# Substitutions in a nanobody against Q6MZZ7

The target is the protein with UniProt accession Q6MZZ7, or a domain of it.

Target sequence: TFKDETFPAADSSIGQKLLQEKRLSNVIWKRPQDLPGGPPHFILDDISRFDIQQGGAADCWFLAALGSLTQNPQYRQKILMVQSFSHQYAGIFRFRFWQCGQWVEVVIDDRLPVQGDKCLFVRPRHQNQEFWPCLLEKAYAKLLGSYSDLHYGFLEDALVDLTGGVITNIHLHSSPVDLVKAVKTATKAGSLITCATPSGPTDTAQAMENGLVSLHAYTVTGAEQIQYRRGWEEIISLWNPWGWGEAEWRGRWSDGSQEWEETCDPRKSQLHKKREDGEFWMSCQDFQQKFIAMFICSEI

Starting nanobody, numbered sequentially along the chain: QVQLVESGGGLVQPGGSLRLSCAASGFTSYRFHKYTLGWFRQAPGQGLEAVAAINHSGGRTRYADSVKGRFTISRDNSKNTLYLQMNSLRAEDTAVYYCAAHPSYGTAYTDMYDYWGQGTLVTVSS

The predicted pose of the binder on its target:
């Protein structure tokens, strides 16, 4: 099987920042077939943002962009290509990124850094042994130099690296924006949409009492006007690349909130799905108060 | 509130070097190391151009294509200071240079920055 000598299964590929911060030594690298859980798959079902679960790297800026990309078939096909652990498998995987005006292919072997039998960084989803997100994260780490180089990048860089597109940026505190119109227009056009919370009490991402994570990037997944009491409210849906419910919004329109019980909107069951998967709704008013930046990446 | 004060500008010949500094003060809830910082410039008669940006820890930087390889952005969080080392200066680098701060993830876009310095003039002429 292939062994990549330019991004080896060694501490240099993880990088000093993460080795020191996580106090890691003698990290083990395993191919997916050597992990428990049965035969590995590159893509098992349809590609979904729910296949992504952030691990130990501070790379939500990349994973949020990737979460949005999963909804765009052209970019999915360009980035992921057709690959498998079975047909002509040699332990080699390929991905494309937009670099300096052109698509560049990044080649990796499929050895992933693990602790015990658990991936240190992006993890495969428990139900299907699906590894495209783990391998794509490794490829991006190779492109940038190491897993440590994934640490707190620039939101627009991830969007451009995945698309070659043009960024529209919105400072959520500086000017009014019709969020529902902006999100619906961008979604219809196949654009990628991400957003970010401001820094919190520390210099790292931290879950807060309201369920949001400070200094953290989210995918914007939708926006709607919803019937509520004697009027209408505007709500926005977000996805946390942490991928689980402990870091979901707990305020108005959150899962299980009174707003969902009280709405008479006929789309209620379509919009409100109680799952611990990192996706949630919040009012657009709360969104503009709690978040600071939104980026829309569109085709030229 | 956060205040940013640039220094180090002046007149220099083409091919020369200058080092700009940006001293930050006035923090209350957000300490200096929680801000993404950037240098921006405005040449006479032109719009504001992003020059370089650096994330809150100093671990990630970004440069405009026009300055890559010649300029270096850095920060010293213990001194609340941002720097721009400018080498191999050209006439087209003549501009007022501004430092700016944004309290979240890094960005090169001017309208994302909340706090701005007054600017320092750099003139590159033979």
């Amino acid at each position: 099987t292939f062994k990549d000598e330019t991004f080896p299964a060694a501490d240099s590929s993880i990088g000093q920042k993460l080795l020191q911060e996580k106090r890691l030594s003698n990290v083990i690298w395993k191919r997916p077939q050597d992990l428990p859980g049965g035969p590995p798959h590159f893509i098992l079902d349809d590609i979904s943002r729910f296949d992504i679960q952030q691990g130990g790297a501070a790379d939500c800026w990349f994973l949020a962009a990737l979460g949005s990309l999963t909804q765009n078939p052209q970019y999915r096909q360009k980035i992921l290509m057709v690959q498998s652990f079975s047909h002509q498998y040699a332990g080699i995987f390929r991905f494309r990124f937009w670099q300096c005006g052109q698509w560049v292919e990044v080649v990796i072997d499929d050895r992933l850094p693990v602790q015990g039998d658990k991936c240190l960084f992006v993890r495969p989803r428990h139900q299907n042994q699906e590894f495209w997100p783990c391998l794509l994260e490794k490829a991006y780490a190779k492109l940038l130099g190491s897993y440590s180089d994934l640490h707190y990048g620039f939101l627009e860089d991830a969007l451009v690296d995945l698309t070659g597109g043009v960024i529209t940026n919105i400072h959520l505190h500086s000017s009014p924006v019709d969020l529902v119109k902006a999100v619906k227009t961008a979604t219809k056009a196949g654009s990628l949409i991400t957003c970010a919370t401001p820094s919190g009490p520390t210099d790292t991402a931290q879950a807060m009492e309201n369920g949001l994570v400070s200094l953290h990037a989210y995918t914007v997944t939708g926006a709607e006007q919803i019937q509520y009491r004697r009027g209408w409210e505007e709500i926005i849906s977000l996805w946390n690349p942490w991928g689980w419910g402990e870091a979901e919004w707990r305020g108005r329109w959150s899962d299980g909130s009174q707003e969902w019980e009280e709405t008479c909107d006929p789309r209620k069951s379509q919009l409100h799905k109680k799952r611990e998967d990192g996706e949630f709704w919040m009012s657009c008013q709360d969104f503009q108060q709690k978040f600071i930046a939104m980026f829309i990446c569109s085709e030229i | 509130q956060v205040q940013l004060v640039e220094s180090g500008g002046g007149l220099v010949q083409p091919g020369g070097s200058l080092r700009l500094s940006c001293a930050a003060s006035g923090f209350t809830s957000y300490r200096f190391h929680k801000y993404t910082l950037g240098w921006f410039r405005q040449a006479p008669g032109q719009g504001l151009e992003a020059v370089a940006a650096i994330n809150h820890s100093g671990g990630r930087t970004r440069y405009a294509d026009s300055v890559k390889g010649r300029f270096t952005i850095s920060r010293d969080n213990s001194k609340n200071t941002l720097y721009l080392q400018m080498n191999s200066l050209r006439a087209e680098d003549t501009a007022v240079y501004y430092c700016a701060a944004h309290p979240s993830y890094g960005t090169a876009y001017t309208d994302m920055y909340d706090y701005w310095g007054q600017g320092t003039l750099v003139t590159v002429s033979s």

All structures and outcomes here are computed, so experiments might show something different.

## K34F

The first candidate puts phenylalanine at position 34 in the binder's CDR1, and it probably scores below its parent, the starting design. K34 hydrogen-bonds to the backbone of target G200 and P201. F34 loses those bonds but keeps a backbone bond to target S199 and extends to T202 and D203 in the same loop. A rigid ring may fit this largely polar loop awkwardly. The parent stays.

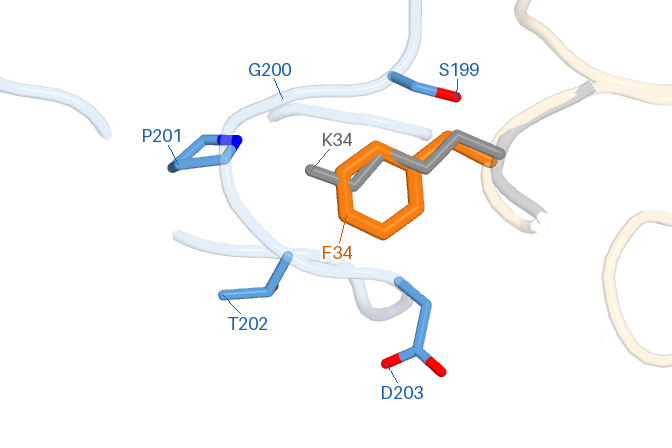
K34F beside target S199 to D203, with the old side chain gray, the new one orange and target residues blue. These views use one predicted model apiece and draw its polar contacts as dashes; the description keeps to bonds found in a majority of the models.

## K34H

Histidine at the same position is predicted to bind worse. The candidate cannot be placed reliably on the target, so its contacts offer no explanation, and K34 remains.

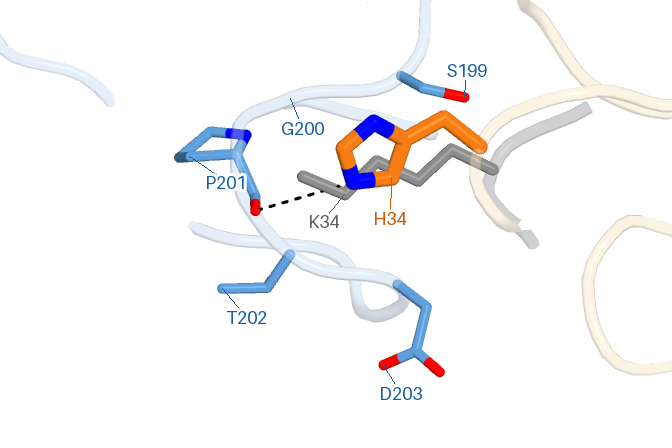
K34H with target residues S199 to D203.

## K34T

K34T comes out ahead in the prediction. T34 keeps the backbone bond to target S199 and rests against target T202 and D203. It also lacks lysine's bonds to target G200 and P201, so those appear dispensable. A small polar side chain may suit this loop better than a long chain or a ring. This candidate becomes the parent.

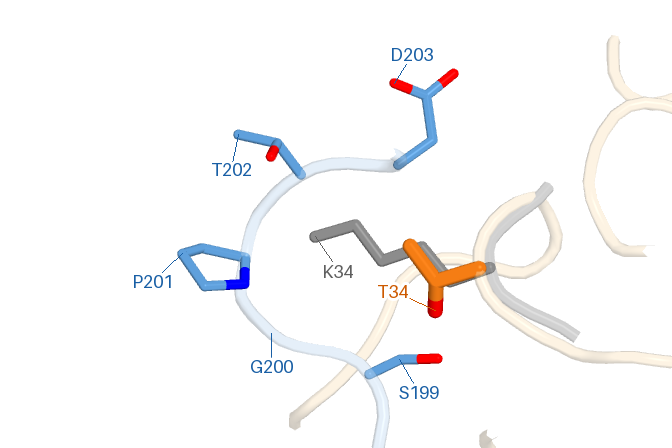
K34T alongside the target loop from S199 to D203.

## N55T and S104G

Pairing N55T in CDR2 with S104G in CDR3 is computed to be favorable. Binder position 55 trades a bond to the backbone of target Y152 for contact with target F154, a plausible partner for threonine's methyl group. Position 104 gives up a bond to target T197 and contact with target P198, while the glycine backbone bonds to target S199.

Nearby, binder Y105 and G106 gain bonds to the backbone of target A58 and L155, respectively. Glycine may let CDR3 settle differently, but neither substitution is tested alone. Both carry forward.

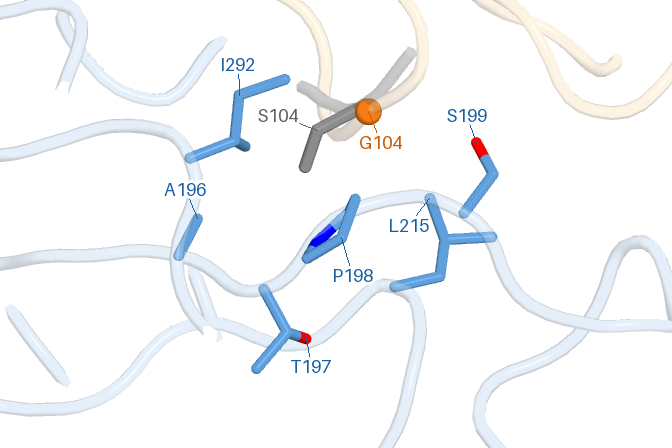
S104G among target A196 to S199, L215 and I292.

## R62W

With R62W in CDR2, the candidate scores below the parent. R62 lies against target F154 and forms salt bridges with target E156 and D157. Tryptophan keeps only the F154 contact, which may be too little compensation for the lost charge pairing. R62 stays.

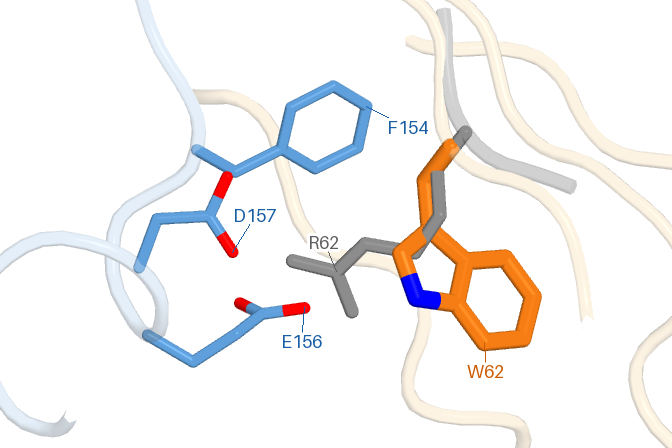
R62W with target F154, E156 and D157.

## R62F

R62F is predicted to bind far worse. Phenylalanine cannot form arginine's salt bridges, but without a dependable model of the complex, the size of the drop is unexplained. The parent is unchanged.

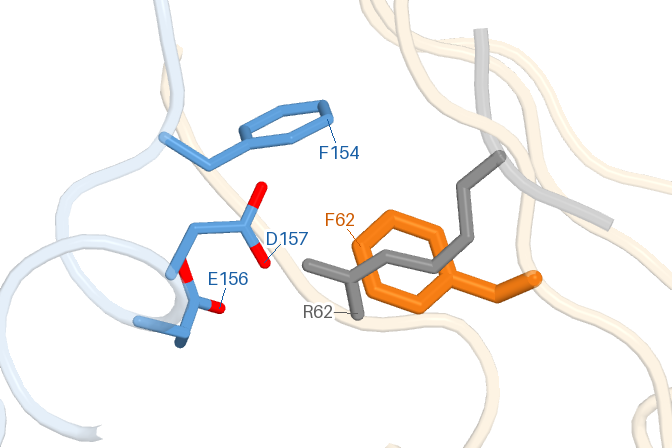
R62F shown with target F154, E156 and D157.

## R62Y

Tyrosine at position 62 comes out slightly ahead in the prediction. Y62 touches target F154 and has no salt bridges, so these are not essential. Elsewhere, binder P103 regains a backbone bond to target S199. The local contacts do not explain why tyrosine outdoes the other aromatics, although its hydroxyl may be more comfortable beside the acidic residues. R62Y joins the parent.

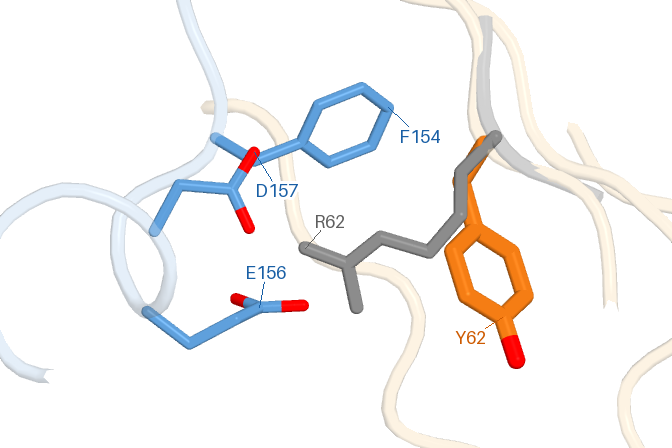
R62Y next to target F154, E156 and D157.

## R60N

The CDR2 substitution R60N is computed to be strongly unfavorable. In the parent, R60 bonds to the backbone of target D149, leans on target F154 and pairs with the charge of target D157. Asparagine is shorter and neutral, so it presumably cannot do all this, though the new binding geometry is uncertain. R60 is retained.

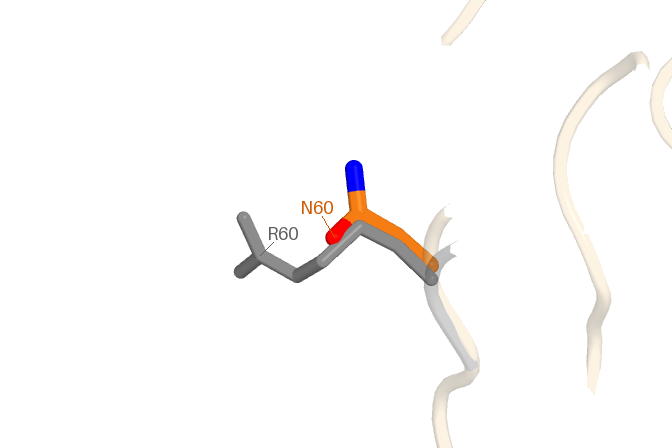
R60N with the old binder laid onto the new pose and no target residue near enough to draw.

## Y105L

Y105L in CDR3 scores about level with the parent. Y105 sits among target C60, W61, Y152, G153, L155, L215 and H216 and bonds to the backbone of target A58. Leucine loses target A58, C60, W61 and G153, keeps the others and adds target A217. Hydrophobic filling may therefore matter more here than the hydrogen bond. With no clear gain, Y105 stays.

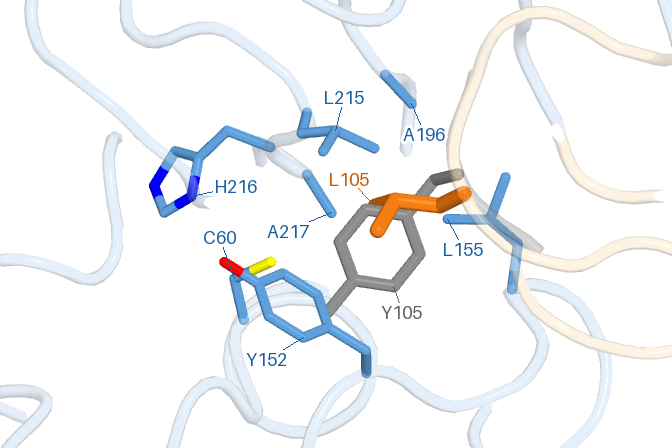
Y105L amid target C60, Y152, L155, A196 and L215 to A217.

## R31K and M112V

Together, R31K in CDR1 and M112V in CDR3 come out far behind in the prediction, with no trustworthy placement on the target. R31 has no lasting contact in the parent, whereas M112 lies across target strand residues N169, I170, H171, A293 and F295. Short, branched valine might fail to span that surface, but the pair does not isolate the cause. Neither is kept.

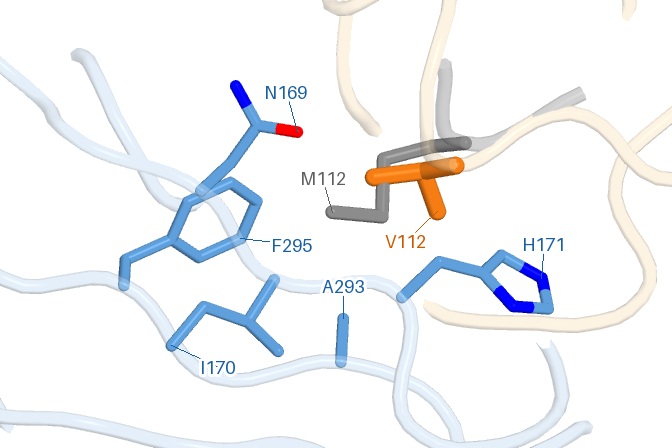
M112V with target N169, I170, H171, A293 and F295.

## R31P and A108Y

The candidate carrying R31P and A108Y is predicted to bind better. P31 meets target P201, where arginine made no stable contact. In CDR3, Y108 preserves alanine's backbone bond to target E156, adds packing against target F154, E156 and D157, and hydrogen-bonds to that aspartate. A ring with a polar tip seems well matched to this aromatic and acidic patch, though either substitution could supply the gain. Both enter the parent.

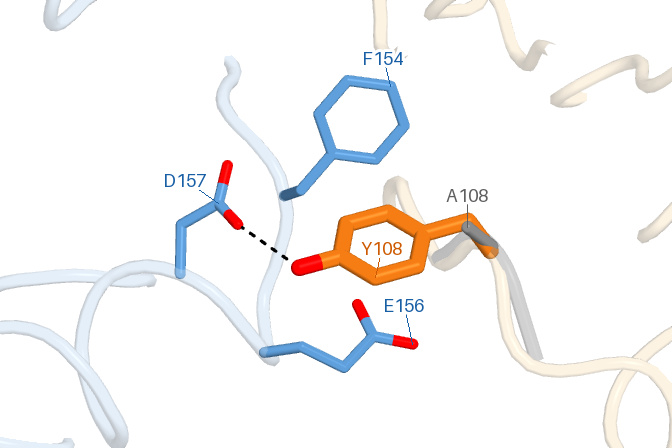
A108Y beside target F154, E156 and D157.

## P31Y and H56Y

Combining P31Y with H56Y in CDR2 scores far below the parent. P31 touches target P201, while H56 fits among target Y152, D203 and L215 and bonds to the backbone of that aspartate. Either tyrosine could be too bulky, but the modelled complex is too uncertain to tell. Both are dropped.

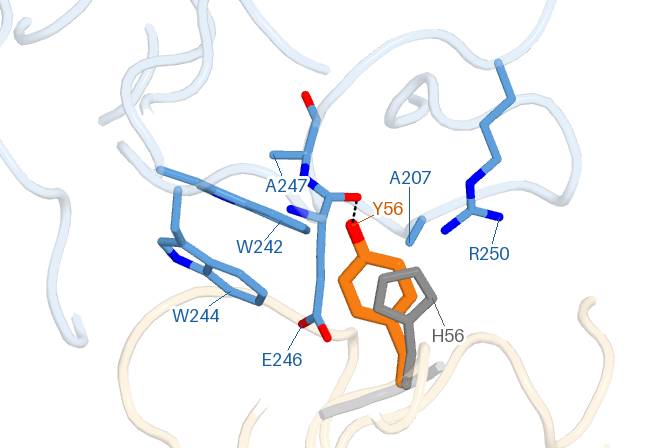
H56Y with the old binder laid onto the new pose, showing target A207, W242, W244, E246, A247 and R250.

## D114Y

D114Y in CDR3 is computed to be unfavorable. D114 both touches and hydrogen-bonds to target H171. Tyrosine spreads over target H171, H173 and I292 and moves the bond to target H173. Broader contact does not help, perhaps because a compact carboxylate is the better partner for target H171. The parent keeps D114.

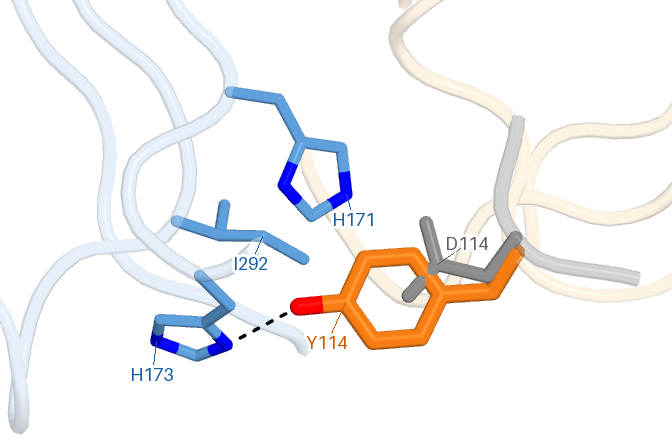
D114Y near target H171, H173 and I292.

## H56L and H102S

With H56L and H102S, the nanobody is predicted to bind far worse. L56 keeps histidine's neighbors, target Y152, D203 and L215, but cannot make its hydrogen bond. In CDR3, S102 loses the contact H102 has with target I292. Binder P103 also loses its bonds to target S199, and binder R60 its salt bridge to target D157. Either substitution could cause this wider disturbance, and neither is adopted.

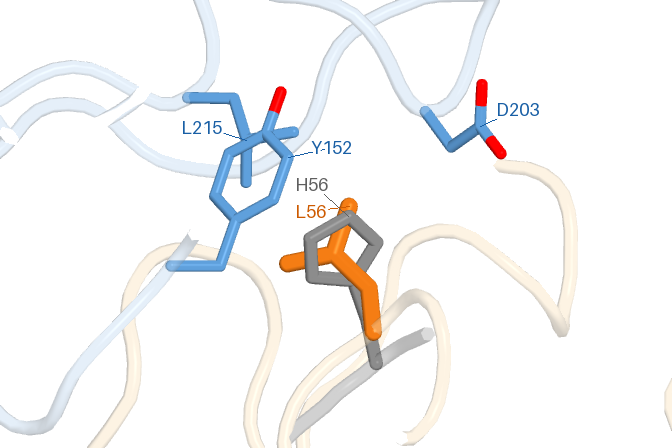
H56L among target Y152, D203 and L215.

## The resulting design

The best design carries R31P, K34T, N55T, R62Y, S104G and A108Y. It comes out far ahead of the start in the prediction, with a confidently modelled interface.

Final sequence: QVQLVESGGGLVQPGGSLRLSCAASGFTSYPFHTYTLGWFRQAPGQGLEAVAAITHSGGRTYYADSVKGRFTISRDNSKNTLYLQMNSLRAEDTAVYYCAAHPGYGTYYTDMYDYWGQGTLVTVSS

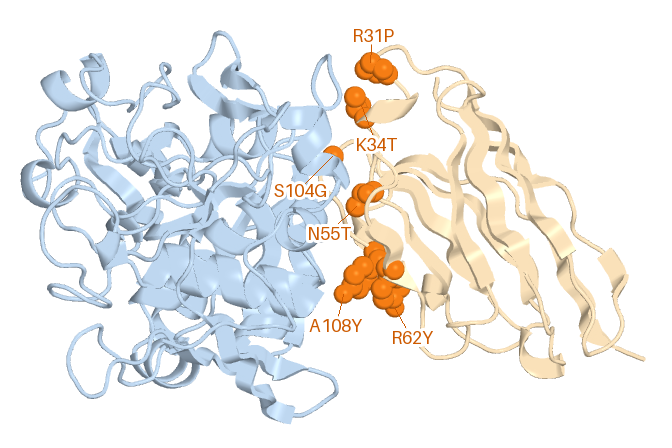
The final complex, with the target pale blue, the binder pale orange and side chains that differ from the start as orange spheres.

## What this target wants from a binder

Along the target loop from S199 to D203, the predictions favor compact binder residues and backbone hydrogen bonds: T34, along with P31 and G104, each introduced as part of a pair. Around target F154, E156 and D157, they favor side chains that combine packing with polarity, namely T55, Y62 and Y108, plus the long, positive R60.

Binder position 105 appears to need a sizeable hydrophobic group, with tyrosine and leucine about equal. The favored design also keeps H56 bonded to target D203, H102 against target I292, M112 across the target's strands and D114 at target H171.

The predictions argue against histidine and probably phenylalanine at binder position 34, asparagine at 60, tryptophan or phenylalanine at 62, and tyrosine at 114. They also disfavor the tested pairs that replace H56, H102 or M112, although the separate effects remain unresolved.